Client: The target is a bacterial YdhG-like domain-containing protein: MVQSKAKTIPSYLKEITPQNKKLIQEVREVILKNIDPLFEENMNWGMISYEIPLKIYPDTYNKKPLMYMALAAQKNNISLYLMCTYQNEKLNDQLLKGFDNIDKKPNMGKSCIRFKQTEDIPLKVIGKIIKKITLKKFIKNFEEAISSKIRNCD

The starting minibinder is: SEEALKRLVEFLKQFFPKEDIDMAVDMYKKGELTEEQRRIFELLLELAKDDPQDAKAPIINIFFVLMKKVKKSIEEAKQ

The two are predicted to dock like this:
């Protein structure tokens, strides 16, 4: 498992295959169209990261921005990391319904959607889910969502 | 498990300072974390047990929460 060392999105896009670049750009377009514009798109964590600017939420660990979602080309797939569906069962259910509506079986990890073609994921539904969580709403609920997870993990 | 801890540490080293990872692990092993901090650490172990890449975003964000709480506890103990 090798993380990209690229420090900018243009440099990252040069590292990946033309096919993966196309897929990444299609998903980026959906994200940027729907995401609260207060989030910033940066290269961080070896991924294209959609994060809260430190000037808005400075109470972070090691002065690193808190991440809302991320997009990365992996060895065998593209991974879209969605904190909102990890943290919210209703949004996760909406995502799963989106897969049913396009007659595709989800390929999902604990917090990510894996795909090799954009036709295999419900991009329109993903855009709607992204739009539901404003930056302010994400901040409000972030630590409570984690607290809920530790109460139910055992 | 010891395997999950190894996977978690190797994953975290890619993104976070070694000294902070070592401190959190040492405190966990010595029973020095608060009950809440311990449960957060165990959530990280659960997320990392198979393939931490599947849970990359939550592992990063949850480690943020853990370290904020640990460092706050240490700072409060100095007062």
């Amino acid at each position: 498992m090798v993380q990209s060392k690229a420090k900018t999105i243009p440099s990252y896009l040069k590292e990946i295959t033309p096919q993966n670049k196309k897929l990444i750009q299609e998903v980026r377009e959906v994200i940027l169209k729907n995401i609260d514009p207060l989030f910033e798109e940066n290269m961080n964590w070896g991924m294209i990261s959609y994060e809260i600017p430190l000037k808005i939420y400075p109470d972070t660990y090691n002065k690193k921005p808190l991440m809302y979602m991320a997009l990365a080309a992996q060895k065998n797939n593209i991974s879209l990391y969605l904190m909102c569906t990890y943290q919210n069962e209703k949004l996760n259910d909406q995502l799963l319904k989106g897969f049913d509506n396009i007659d595709k079986k989800p390929n999902m990890g604990k917090s990510c959607i894996r795909f090799k073609q954009t036709e295999d994921i419900p991009l329109k539904v993903i855009g709607k889910i992204i739009k539901k969580i404003t930056l302010k709403k994400f901040i409000k609920n972030f630590e409570e969502a984690i607290s809920s997870k530790i109460r139910n993990c055992d | 498990s010891e395997e999950a801890l190894k996977r978690l540490v190797e994953f975290l080293k890619q993104f976070f300072p070694k000294e902070d990872i070592d401190m959190a692990v040492d405190m966990y092993k010595k029973g020095e974390l608060t009950e809440e901090q311990r449960r957060i650490f165990e959530l990280l172990l659960e997320l990392a047990k198979d393939d931490p890449q599947d849970a990359k975003a939550p592992i990063i964000n949850i480690f943020f929460v853990l370290m904020k709480k640990v460092k706050k506890s240490i700072e409060e103990a100095k007062q």

How does it sit?

Consultant: Its fourth helix lies across target W45, Y61, M67, Y81, M83 and F142. The preceding loop meets target residues 109–114, helix 1 reaches the target's N-terminus, and helix 3 rests against target I150. Every structure here, and every gain, loss or tie, is a computational estimate, not a measurement.

Client: Take Q53R+N61G. Binder loop residue Q53 hydrogen-bonds to target Q3, Q74 and Y81, while N61 in helix 4 contacts target L66 and F142 and bonds to M67's backbone.

Consultant: This mutant comes out behind in the prediction. R53 retains only target M1, and G61 just grazes F142. Glycine removes a side chain and may loosen the helix, though either edit could be responsible.

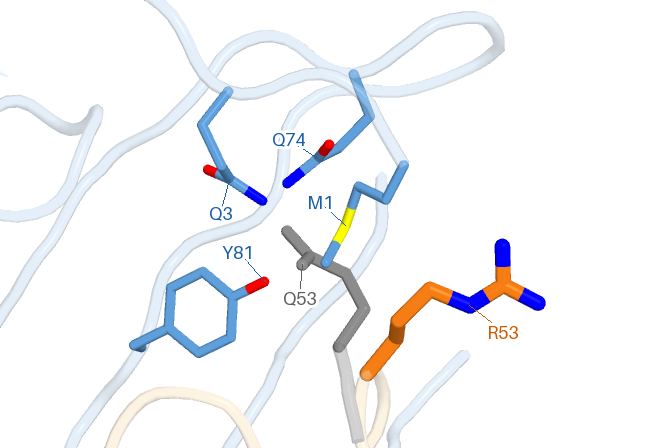
Q53R near target M1, Q3, Q74 and Y81, with the old side chain gray, the new orange and target residues blue. Here and below, any dashes link polar atoms that lie close in one sampled model; the text goes by what most predictions agree on, which may be fewer bonds.

Client: And P17T? That loop proline only brushes target Y61 and N62.

Consultant: It is inferior by the score. T17 makes no lasting contact, and binder Q14 loses its hydrogen bond to target Q3. Proline's rigidity may help position this stretch.

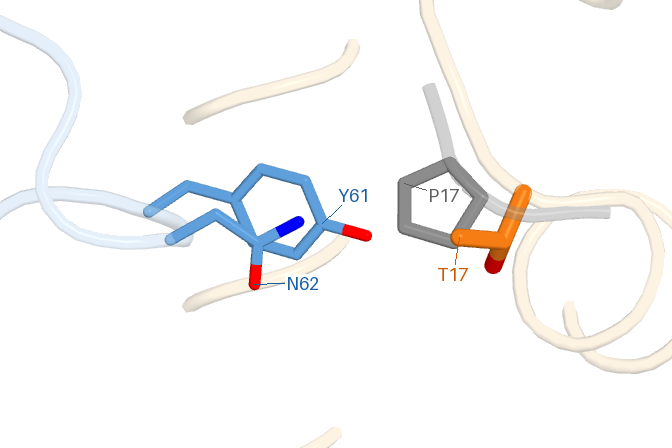
P17T beside target Y61 and N62.

Client: What about E36S+A55Y? E36 in helix 3 skims target S147 and I150, and loop residue A55 rests against target K110.

Consultant: The pair comes out behind. S36 loses touch with the target, while Y55 adds target G109. The ring may be too bulky for this loop, but its effect isn't isolated.

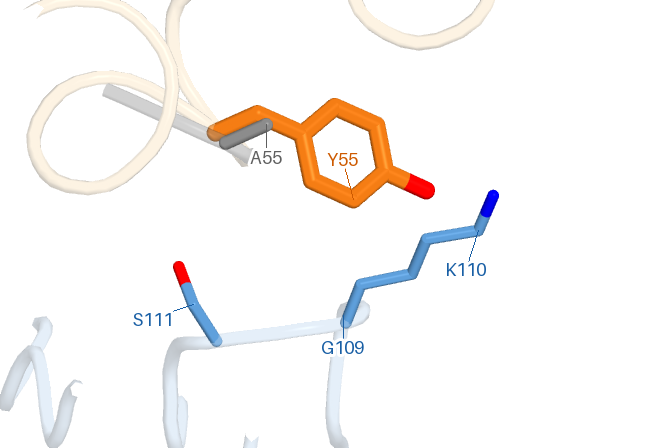
A55Y with target G109, K110 and S111.

Client: F16Y+D51E changes two loop residues. F16 lies against target W45 and Y61, and D51 grazes target M1.

Consultant: By the score, it is inferior. Y16 keeps both aromatic neighbors and E51 has no stable partner. Binder Q14 and K56 both lose hydrogen bonds to target Q3, suggesting a small shift there.

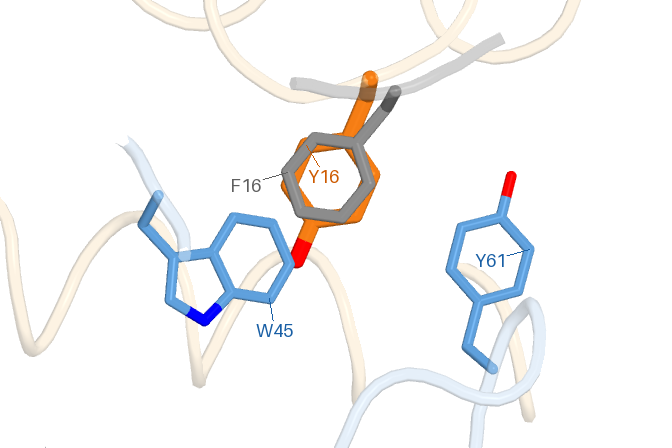
F16Y against target W45 and Y61.

Client: How about L47F+A55M? L47 in helix 3 contacts target Y86 and K110, and A55 shares K110.

Consultant: The prediction puts it behind. M55 reaches both, F47 keeps only Y86, and helix 4 loses contacts with target Y61, Y86 and I146. Two larger side chains may crowd the interface.

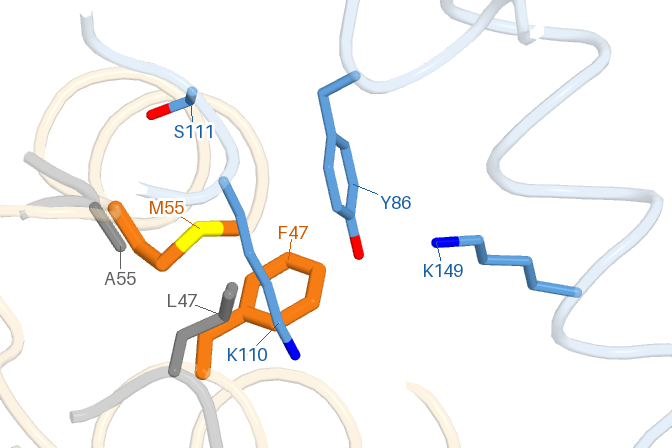
L47F+A55M among target Y86, K110, S111 and K149.

Client: K56H? This helix 4 lysine lies along target M47 and Y81, hydrogen-bonding to Q3 and the W45 backbone.

Consultant: That mutant is inferior by the score, so the starting design remains the baseline. H56 keeps the packing but neither bond, and binder Q14 leaves target Q3. A short, rigid ring may fit this site less well than a flexible chain.

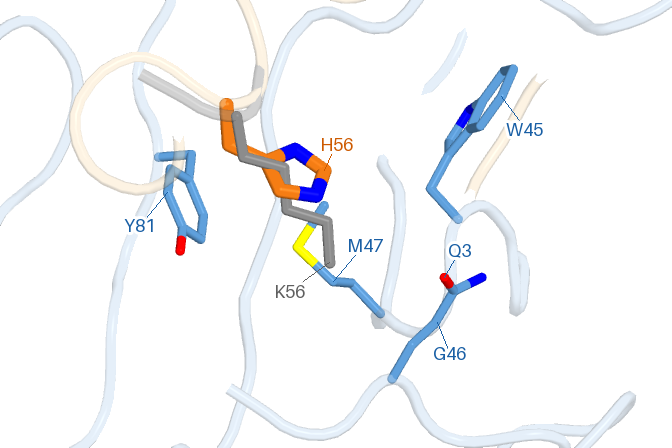
K56H near target Q3, W45, M47 and Y81.

Client: Consider I62V+K72R, both in helix 4. I62 touches target I146, and K72 has no regular partner.

Consultant: It comes out ahead in the prediction and becomes the baseline. V62 still meets I146, R72 just reaches target D59, and binder F63 and F64 gain target Y61 and T60, respectively. The helix may settle slightly differently, but neither edit can take the credit alone.

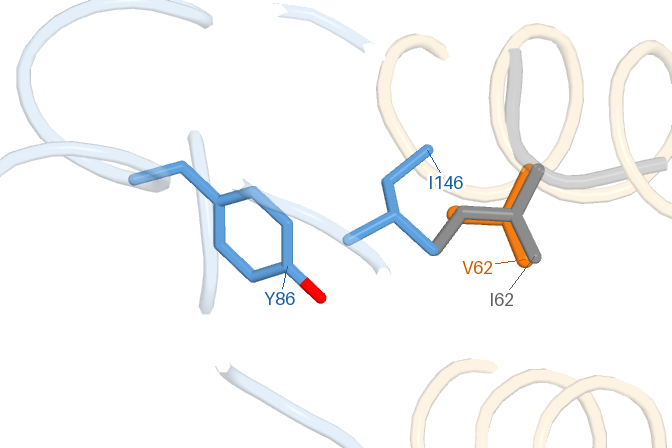
I62V beside target Y86 and I146.

Client: What does F64M do? This helix 4 ring sits among target W45, T60, Y61 and K64.

Consultant: It is superior by the score and is carried forward. M64 keeps all four and adds target L66, while binder R72 forms a salt bridge with target D59. Despite some contacts lost elsewhere, flexible methionine probably follows this surface better than a flat ring.

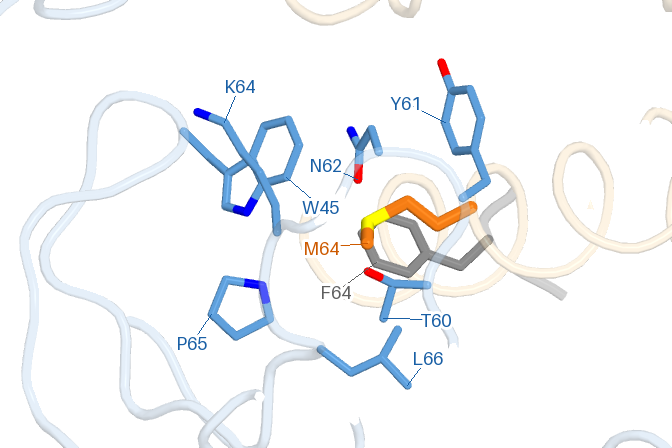
F64M among target W45, T60, Y61, K64 and L66.

Client: And A57P+P58E, near the start of helix 4? A57 contacts target M67, Y81 and M83, and P58 contacts target M83 and S111.

Consultant: The mutant comes out ahead, and both edits join the baseline. P57 keeps alanine's neighbors, while E58 retains M83 and hydrogen-bonds to S111. Binder D54 gains a backbone bond with target C112, although E46 loses its bonds to target K110. Proline and glutamate both suit a helix's first turn, so together they may steady the adjoining loop.

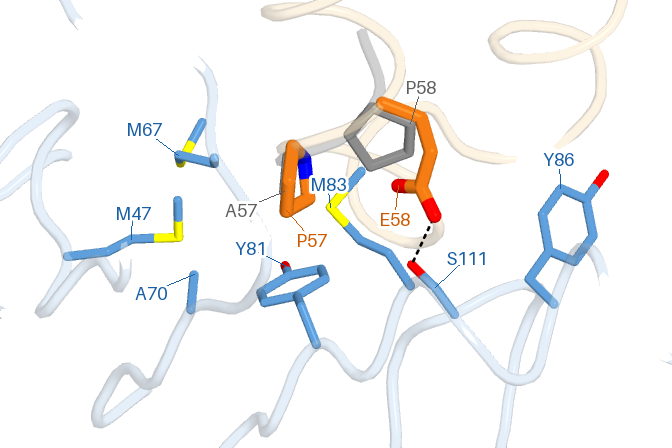
A57P+P58E near target M67, Y81, M83 and S111.

Client: Q53L+E58D? Binder Q53 now bonds to target Y81 only through its backbone, and E58 touches target M83 and bonds to S111.

Consultant: The prediction is about level, so the baseline stays. Those contacts survive, and L53 adds target M1. A backbone bond doesn't require glutamine, and the shorter acid apparently still reaches S111.

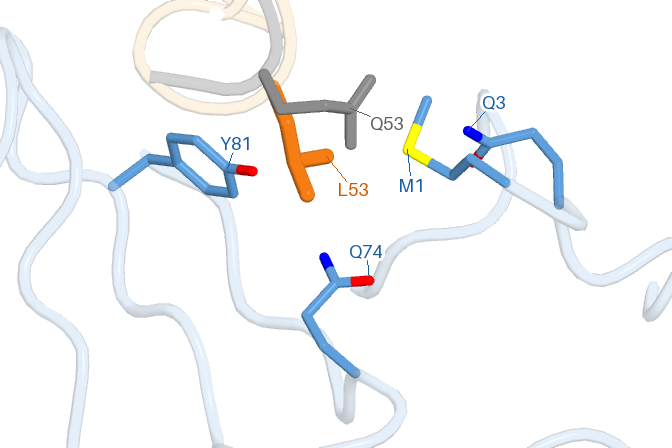
Q53L near target M1, Q3, Q74 and Y81.

Client: What about K71E, late in helix 4, where the lysine leans on target Y61?

Consultant: It ties with the baseline and isn't kept. E71 hardly reaches Y61, suggesting that neither this contact nor the positive charge matters much.

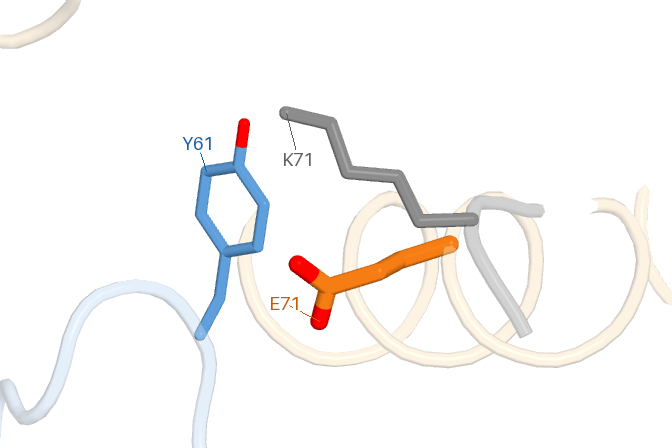
K71E beside target Y61.

Client: Take R39K+I60L. R39 in helix 3 meets target K149 and C153, and I60 in helix 4 meets target W45 and M67.

Consultant: By the score, little changes, and the baseline stands. K39 shifts to target I150, bonding to its backbone, and L60 keeps isoleucine's partners. Both edits preserve the chemistry, which probably explains the tie.

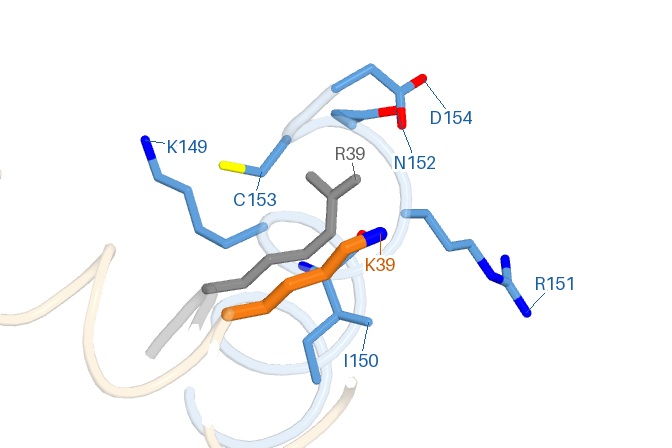
R39K near target K149, I150 and C153.

Client: Q53K+N61H? Binder Q53 has its backbone bond to target Y81, and N61 touches target L66 and F142 and bonds to M67's backbone.

Consultant: It comes out behind in the prediction. Those contacts persist, K53 adds target M1, and H61 adds target M83. However, binder D54 loses target K110 and a bond to S111. The larger ring or the new charge may disturb that loop.

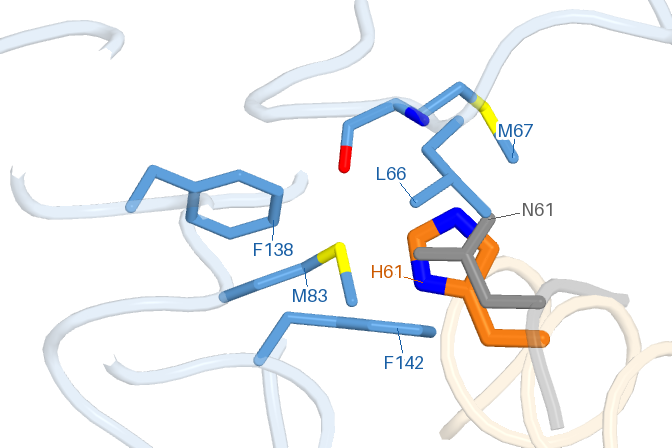
N61H among target L66, M67, M83 and F142.

Client: How about F15Y+K56M? F15 in helix 1 contacts target Q3 and W45, and K56 bonds to both while lying along target M47 and Y81.

Consultant: The score is about even, and neither edit is adopted. Y15 keeps its neighbors. M56, like histidine, keeps the packing without the bonds, so shape may matter more than bonding here, though Y15 or the changed baseline could be compensating.

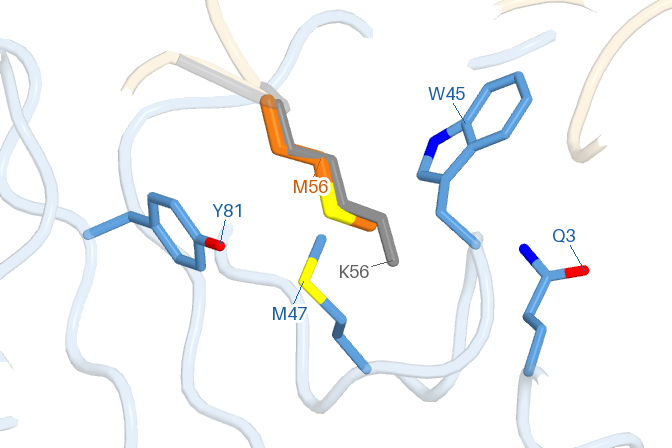
K56M near target Q3, W45, M47 and Y81.

Client: And N61D alone, at the site touching target L66, F142 and the M67 backbone?

Consultant: It comes out level, leaving the baseline unchanged. D61 preserves those contacts, including the hydrogen bond. Aspartate is nearly asparagine's shape, unlike glycine or histidine, so size may count for more than charge.

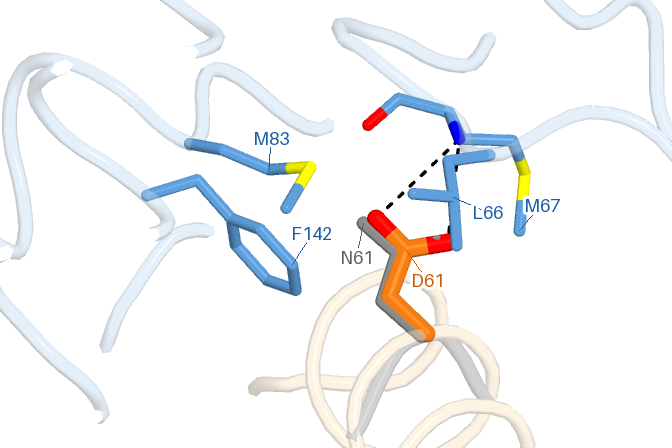
N61D among target L66, M67, M83 and F142.

Client: D54E? This loop aspartate touches target G109 and K110, bonds through its backbone to S111 and C112, and forms a salt bridge with R114.

Consultant: The prediction shows no real difference, so D54 stays. E54 keeps all of these and also lies against R114. Either acid seems able to reach that flexible arginine.

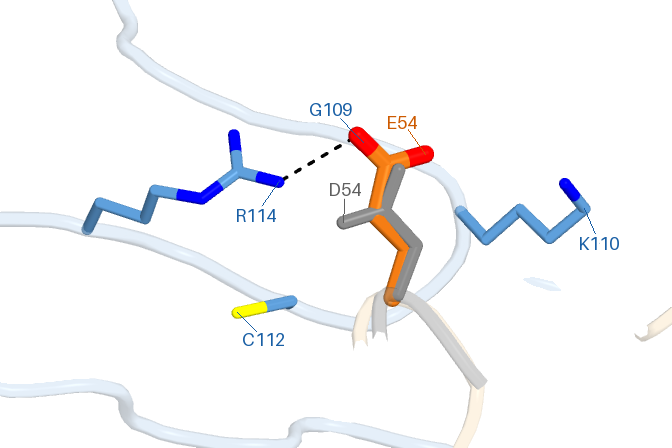
D54E with target G109, K110, C112 and R114.

Client: Which design is best overall?

Consultant: The one carrying A57P+P58E+I62V+F64M+K72R, which comes out far ahead of the start, with a confidently predicted interface: SEEALKRLVEFLKQFFPKEDIDMAVDMYKKGELTEEQRRIFELLLELAKDDPQDAKPEIINVFMVLMKKVKRSIEEAKQ

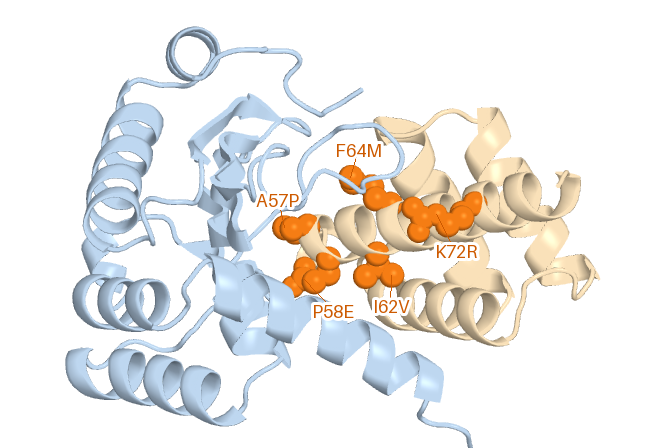
The final complex, target pale blue and binder pale orange, with changed side chains as orange spheres.

Client: So what does this target want from a binder?

Consultant: The predictions favor a helix 4 that fits its nonpolar surface closely. Binder P57 meets target M67, Y81 and M83, isoleucine or leucine at 60 covers W45, V62 meets I146, and flexible M64 lies beside Y61. Binder F15 and F16 add aromatic cover for target W45, and position 56 seems to prefer an unbranched chain.

Around that core, they favor an acid at binder 54 for target R114, with its backbone paired to S111 and C112, and another at 58 for S111. Asparagine or aspartate suits 61, while K68 and R72 complement target D59.

They disfavor P17T and K56H. Bulk at 55, glycine or histidine at 61, and a positive charge at 53 also look risky, though those appear only alongside other edits.